User: How does this starting minibinder sit on its target, the phosphatase NudJ from Pasteurellaceae?

Target: MHKPNITLACVVHCKGKFLFVEEIEYGKRTLNQPAGHLEANETLLEGASRELFEETGIRAQMQHLIKIYQWHAPRSQTDYLRFVFAVELDDFVPIAPQDSDITQGFWLSLEEFKHFIRQDGQCERNPLVTQSLEDYLSGESYTLDVLRVFE

Starting binder: GVYLAQIRETEAQMGKVNAIIAGYKAEVESLQAQVLASGDDARAAALEQRADQVKRKIKEPRRVLRVLRTRRNRLRRAMQ

This is the structural model for those sequences.
Amino acid sequence: MHKPNITLACVVHCKGKFLFVEEIEYGKRTLNQPAGHLEANETLLEGASRELFEETGIRAQMQHLIKIYQWHAPRSQTDYLRFVFAVELDDFVPIAPQDSDITQGFWLSLEEFKHFIRQDGQCERNPLVTQSLEDYLSGESYTLDVLRVFE
Amino acid sequence: GVYLAQIRETEAQMGKVNAIIAGYKAEVESLQAQVLASGDDARAAALEQRADQVKRKIKEPRRVLRVLRTRRNRLRRAMQ
């Protein structure tokens, strides 16, 4: 039985800058948006908020859905269904990761982020990081009501 | 009374959990190096899937570590 990976991510925006978290992966400084896998016994929104908190220390609710991405990762040959949400913050906050994999966090504009990932030894985790920022900036927004939880 | 002994026990448990996390992190790093060294696309994909699986295993001991850290901090405050 094929079971694609369901991941939850958020674009966290404040005053023209976006929040990224850094890990070292495959020998490279790798930037991602706060993100992770959906776990048992949680909703998509609960998972997104949990990953935001675990990776950054930020407690915030998702405000809208940017887009759902179906992606076949070419290197791993792994199928993903990625839900990307938006979080708007009024002020910059320091990043306090709850785990040790996150080496640091960054508040970067789209152009600063693109510059970062063009440098040797630096990259984005996957192309959806760039794409979701561009979709956010183009005005993509869907009400969270499309995510109905049945109990 | 026995707060110091409980703190020492909690810190010993944290040490064991941190060792488990470090072992998984070392395994992920090794698998990622093997992906980079591989010239075979199918082998590289299998190694990357395994690295991702091991990385996901880190979540549970991290949650245990957070619980232990909260307990230790509460006990330390109770001693003050």
């Amino acid at each position: 039985m094929h079971k694609p990976n369901i991941t939850l991510a958020c674009v966290v925006h404040c005053k023209g800058k976006f929040l990224f978290v850094e890990e070292i992966e495959y020998g490279k400084r790798t930037l991602n948006q706060p993100a992770g896998h959906l776990e048992a016994n949680e909703t998509l929104l609960e998972g997104a908020s949990r990953e935001l908190f675990e990776e950054t220390g930020i407690r915030a609710q998702m405000q809208h859905l940017i887009k759902i991405y179906q992606w076949h990762a070419p290197r791993s040959q792994t199928d993903y269904l990625r839900f990307v949400f938006a979080v708007e913050l009024d002020d910059f906050v320091p990043i306090a990761p709850q785990d040790s994999d996150i080496t640091q966090g960054f508040w970067l504009s789209l152009e600063e982020f693109k510059h970062f990932i063009r440098q040797d030894g630096q990259c984005e985790r996957n192309p959806l990081v760039t794409q979701s920022l561009e979709d956010y900036l183009s005005g993509e927004s869907y009400t969270l009501d499309v995510l109905r939880v049945f109990e | 009374g026995v707060y110091l002994a409980q703190i020492r026990e909690t810190e010993a448990q944290m040490g064991k959990v941190n060792a488990i996390i470090a072992g998984y992190k070392a395994e992920v790093e090794s698998l990622q190096a093997q992906v980079l060294a591989s010239g075979d696309d199918a082998r590289a994909a299998a190694l990357e899937q395994r690295a991702d699986q091991v990385k996901r295993k880190i979540k549970e001991p991290r949650r245990v570590l957070r619980v232990l850290r909260t307990r230790r901090n509460r006990l330390r405050r109770a001693m003050q």

Advisor: On the binder's first helix, Q32, V35 and L36 gather around target Y26. On its second, A45, E48 and Q49 lie against target S76, R56 meets target H37, and K55, K59, R62, R63 and R66 pair with acidic target side chains. All structures and binding outcomes here are computed, with none measured experimentally. Each trial is compared with the template, the best design so far.

User: Binder K55 forms salt bridges with target E23 and E25. Does K55R send binding up, down or nowhere?

Advisor: Down, by prediction. Arginine keeps both bridges but comes close to target R125, so repulsion between positive charges may contribute.

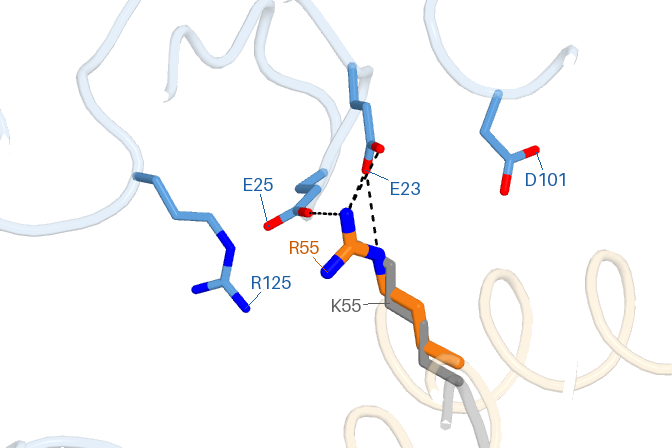
K55R is shown with the old side chain gray, the new one orange, and target E23, E25, D101 and R125 blue. The close-ups each come from a single predicted structure, whose polar contacts are dashed; only those that persist from model to model count as bonds in the text.

User: Binder E48 rests against target Y26, R75 and S76. Does E48N improve complementarity?

Advisor: No, predicted binding worsens. Asparagine still lies against target R75 and S76, but trades packing on Y26 for a hydrogen bond. The shorter side chain may fill this space less well.

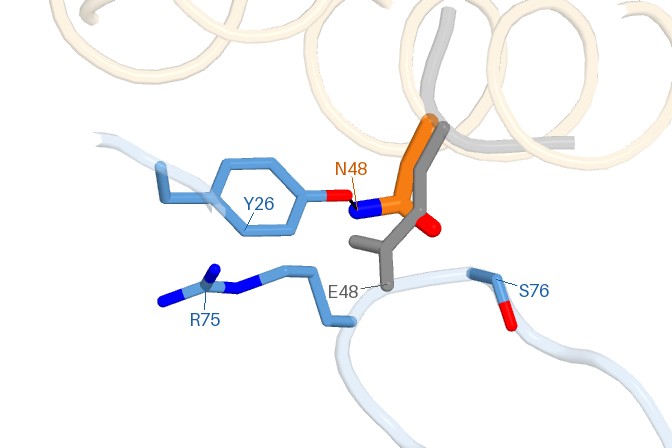
E48N is shown with target Y26, R75 and S76.

User: Binder L4, in the first helix, has no lasting target contact. Is L4E affinity-enhancing, affinity-reducing or neutral?

Advisor: Neutral, as modelled. Glutamate makes no lasting contact either, so the added charge probably has little to act on.

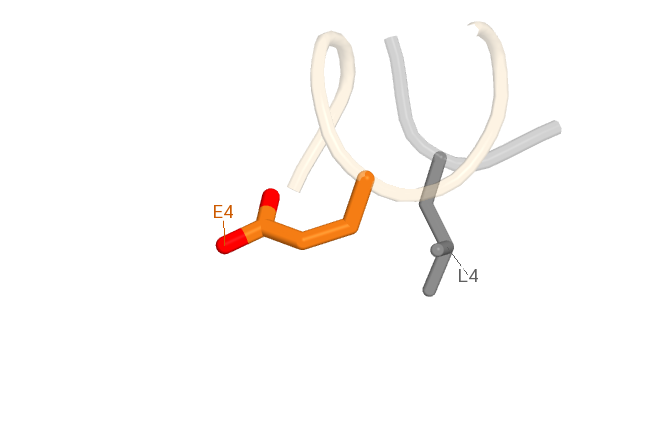
L4E is shown with no target residue near enough to draw.

User: Nearby, binder V2 is also clear of the target. What is the net effect of V2P?

Advisor: No net effect is predicted. Proline stays off the interface too. It can disrupt a helix, but is often tolerated in the first turn.

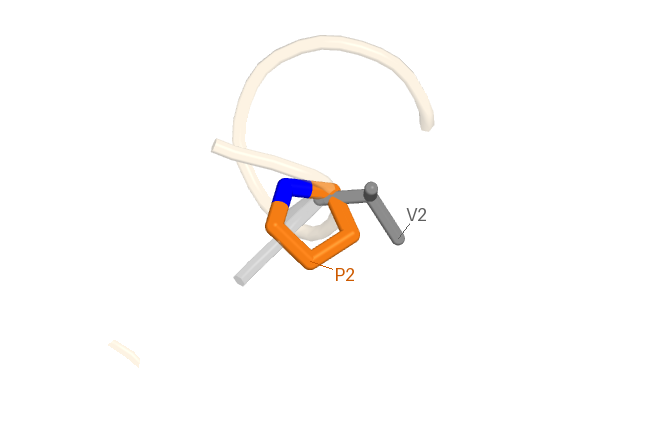
V2P is shown with the old binder laid onto the new pose and no target residue within drawing range.

User: Binder Q32 lies against target Y26 and hydrogen-bonds to its backbone. Would Q32Y be worth keeping?

Advisor: No, predicted binding declines sharply. The variant cannot be placed reliably on the target, so there are no trustworthy contacts to explain the loss. Tyrosine may simply be too bulky here.

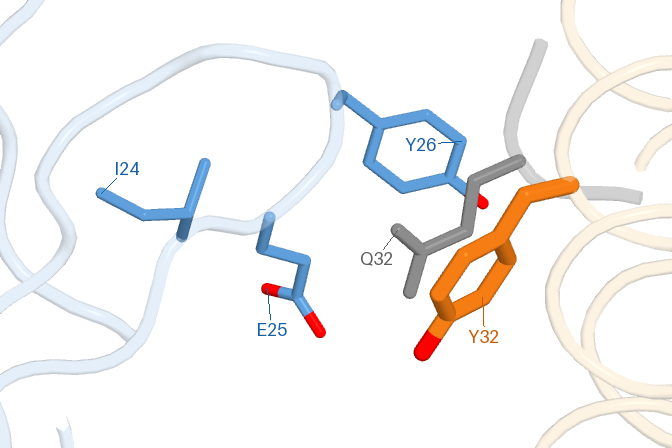
Q32Y is shown with target I24, E25 and Y26.

User: Would Q32V, replacing that same glutamine beside target Y26, strengthen the grip?

Advisor: No, the modelled grip weakens. Valine still touches target Y26 but cannot hydrogen-bond through its side chain. New hydrogen bonds from binder Q49 to the target Q77 backbone and binder R62 to target S100 do not compensate. A short, branched, nonpolar residue seems a poor fit.

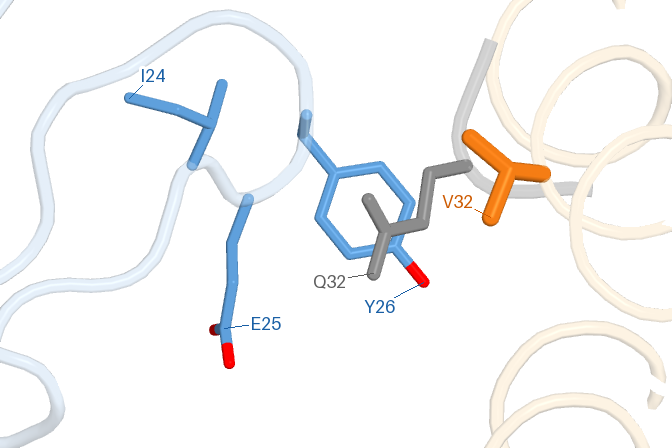
Q32V is shown with target I24, E25 and Y26.

User: Binder R69, in the second helix, only grazes target Q98. Up, down or flat for R69K?

Advisor: Flat, by prediction. Lysine has no persistent target contact, although binder R56 gains a hydrogen bond to target H37. Position 69 appears peripheral, and the starting design remains the template.

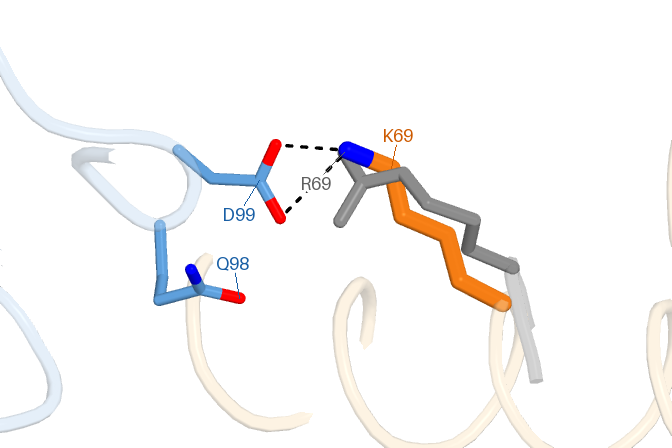
R69K is shown with target Q98 and D99.

User: Binder I58, in the second helix, just brushes target D101. Does I58K make the surfaces more complementary?

Advisor: Yes, predicted binding improves, and I58K enters the template. Lysine forms a salt bridge with target D101, while binder K25 loses its own bridge to that residue and its hydrogen bond to target S100. Position 58 may be the better place from which to meet this acid.

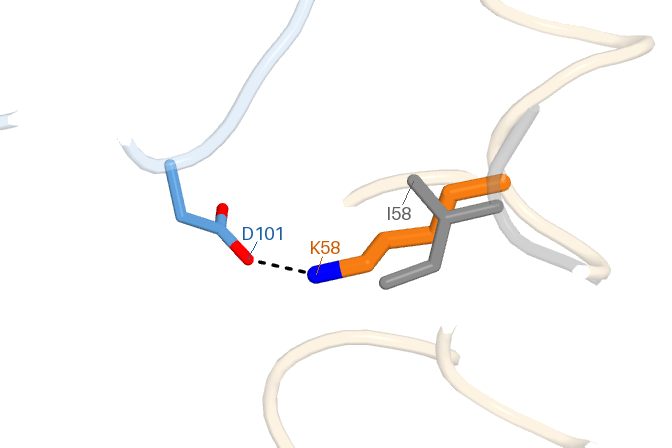
I58K is shown with target D101.

User: Binder A51, in the second helix, has marginal contact with target Y26. How would you classify A51G?

Advisor: Neutral for predicted affinity. Glycine gives up that contact, and binder R66 stops packing against target E54. The alanine methyl group apparently contributes little.

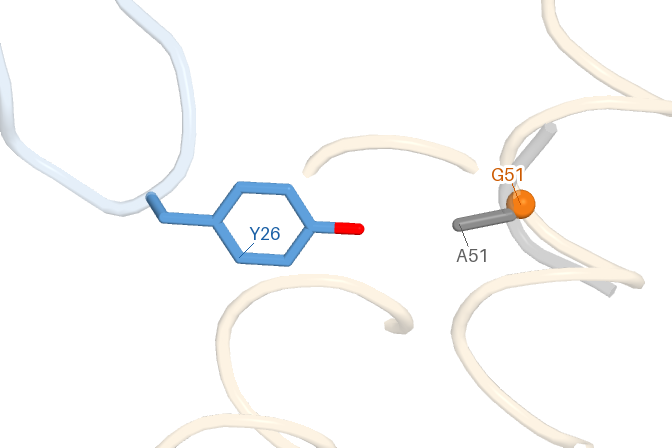
A51G is shown with target Y26.

User: In this template, binder E48 lies against target Y26, R75 and S76 and also forms a salt bridge with R75. What is the net result of E48Q?

Advisor: No net change in binding is expected. Glutamine keeps the packing against target Y26 and S76 but loses R75, while binder R66 shifts from target E54 to F53. The negative charge at position 48 seems dispensable when length is preserved.

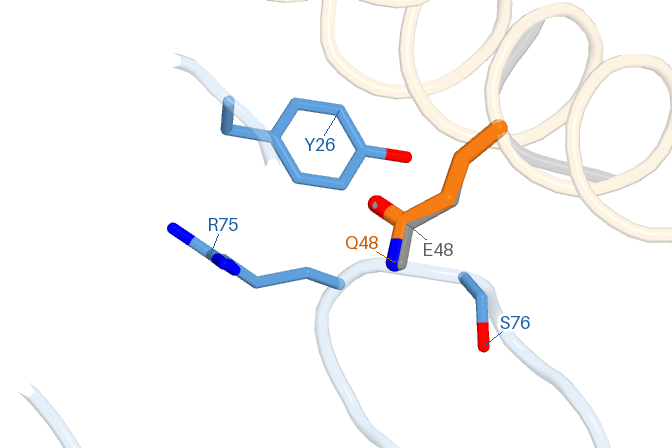
E48Q is shown with target Y26, R75 and S76.

User: Binder R66 leans on target E54 and forms a salt bridge with it. Is R66K worth adopting?

Advisor: Not especially, as computed binding barely changes. Lysine loses target E54 and only skims F53, which suggests that this particular bridge adds little.

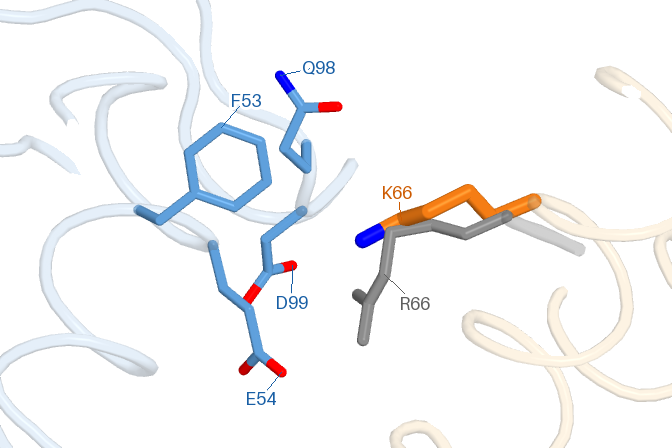
R66K is shown with target F53, E54, Q98 and D99.

User: Back at binder E48, with its packing and its bridge to target R75, would E48F tighten the grip?

Advisor: No, predicted binding stays roughly level. Phenylalanine covers target Y26, R75 and S76 without the bridge. Elsewhere, binder K25 and R66 gain polar contacts, while A45 and R56 lose packing. With glutamine and phenylalanine tolerated and asparagine disfavored, reach may matter more than charge.

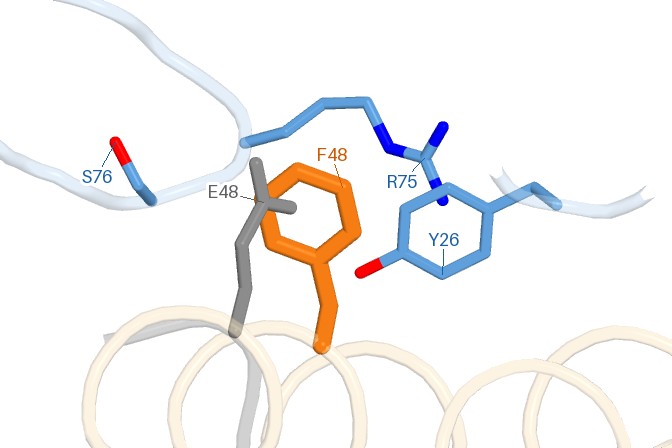
E48F is shown with target Y26, R75 and S76.

User: Binder Q32 now hydrogen-bonds to target E25, besides its backbone bond and packing with Y26. Is binding up, down or flat with Q32H?

Advisor: Flat in the predictions, so glutamine stays. Histidine keeps the packing without those hydrogen bonds, and binder E48 gains one to target Y26. The glutamine's bonds therefore seem replaceable. Moderate size and polarity may be what separate glutamine and histidine from valine and tyrosine.

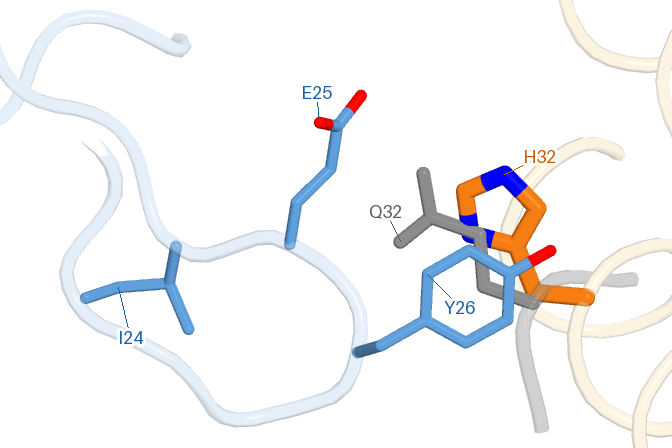
Q32H is shown with target I24, E25 and Y26.

User: Binder K58 pairs its charge with target D101. Does K58Y improve the fit?

Advisor: No, modelled binding worsens. Tyrosine lies against target D101 and hydrogen-bonds to it, binder K25 recovers its links to target S100 and D101, and binder R66 moves from target E54 to F53. Both tyrosine and isoleucine trail lysine, pointing to positive charge as the useful feature.

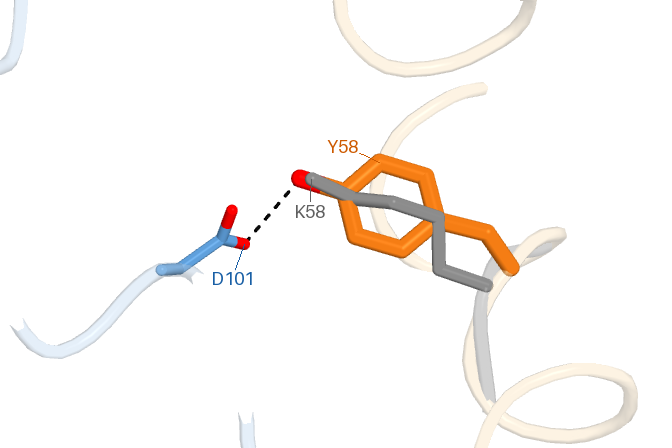
K58Y is shown with target D101.

User: Binder K55 bridges target E23 and E25, and in this template also sits near R125. Does K55N enhance affinity, reduce it or leave it alone?

Advisor: It reduces predicted affinity. Asparagine loses both bridges and scarcely reaches target D101. Among other shifts, binder A45 and R56 lose their packing. The acidic pair probably needs a long, positive partner. Since lysine also sits near target R125 here, arginine's earlier disadvantage may involve shape as well as repulsion.

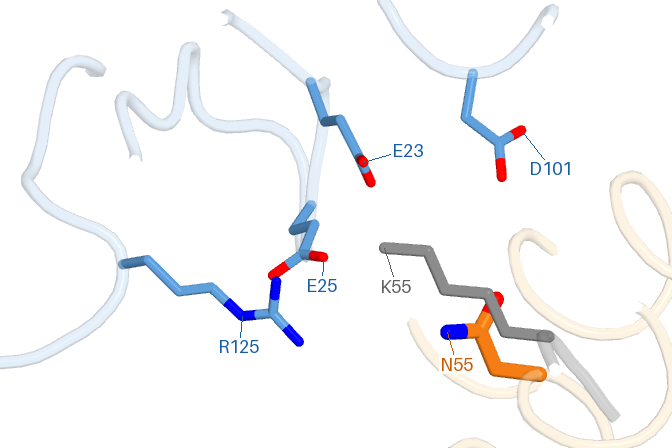
K55N is shown with target E23, E25, D101 and R125.

User: The template still has binder R66 packed and charge-paired with target E54. What is the net effect of R66Y?

Advisor: A net gain in predicted binding, so R66Y joins I58K in the template. Tyrosine gives up the bridge and settles against target F53 and Q98. Its aromatic ring plausibly offers them a broader packing surface than arginine or lysine does.

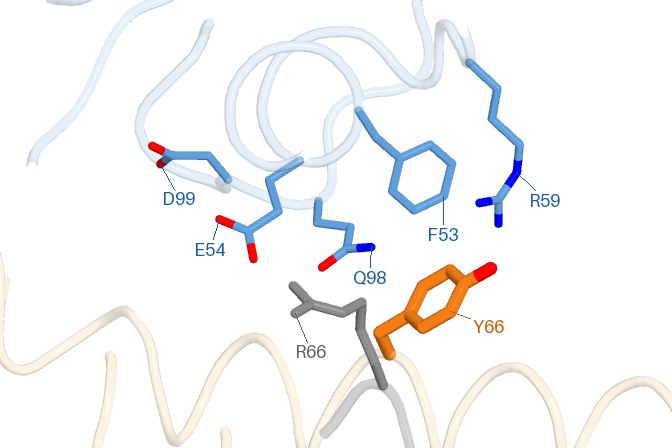
R66Y is shown with target F53, E54, R59, Q98 and D99.

User: Binder R56 lies along target H37 and hydrogen-bonds to it. Would R56T be a mutation to keep?

Advisor: No, binding is expected to decline. Threonine makes no lasting target contact, probably because it is too short to reach the histidine.

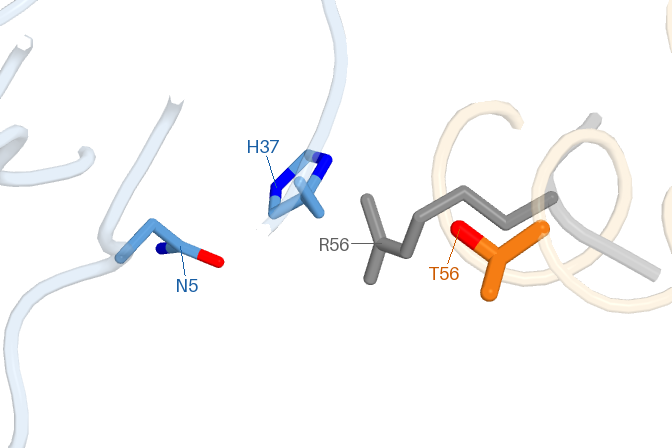
R56T is shown with target N5 and H37.

User: Binder Q49 hydrogen-bonds to the backbone of target S76. Would Q49F give a firmer hold?

Advisor: No, the predicted hold weakens. Phenylalanine only grazes target T78, and binder A45 loses its packing against target Q77. The ring cannot replace the amide's hydrogen bond and seems to gain little in exchange.

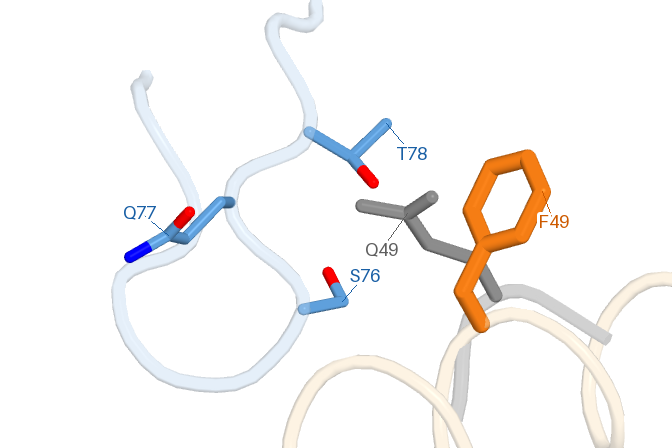
Q49F is shown with target S76, Q77 and T78.

User: Which design comes out best overall?

Advisor: The I58K/R66Y variant, which is predicted to bind far better than the start and has a confidently modelled interface.

Its sequence: GVYLAQIRETEAQMGKVNAIIAGYKAEVESLQAQVLASGDDARAAALEQRADQVKRKKKEPRRVLYVLRTRRNRLRRAMQ

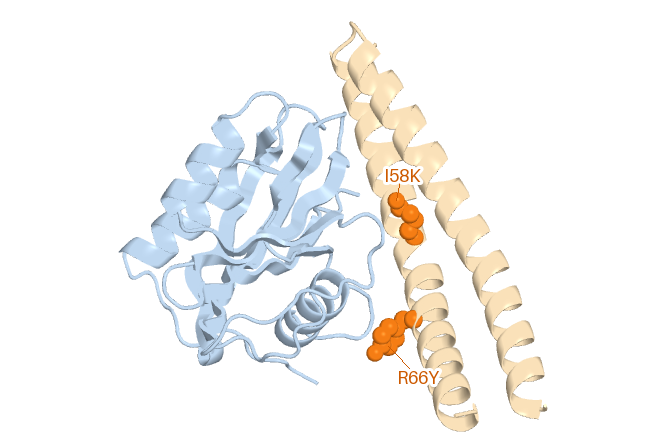
The whole final complex is shown with the target pale blue, the binder pale orange, and the I58K/R66Y side chains as orange spheres.

User: What does this target want from a binder?

Advisor: The predictions favor positive side chains along the second helix, facing the target's acids: lysine at 55 for target E23 and E25, and lysine at 58 for target D101. Binder K59, R62 and R63 extend this pairing to target E39, E51, E54, D99 and D101, though no trial tests them. At binder position 66, tyrosine against target F53 and Q98 is favored over another positive charge.

They also favor a long hydrogen-bonding residue such as arginine at binder position 56 for target H37, and glutamine at 49 for the target S76 backbone. Around target Y26, where binder V35 and L36 supply nonpolar packing, position 32 suits glutamine or histidine, and 48 accepts glutamate, glutamine or phenylalanine. The mutations tried at binder positions 2, 4, 51 and 69 matter little.

On the binder, the predictions argue against shortening 48, 55 or 56, against arginine at 55, an uncharged residue at 58 or phenylalanine at 49, and against valine or, above all, tyrosine at 32.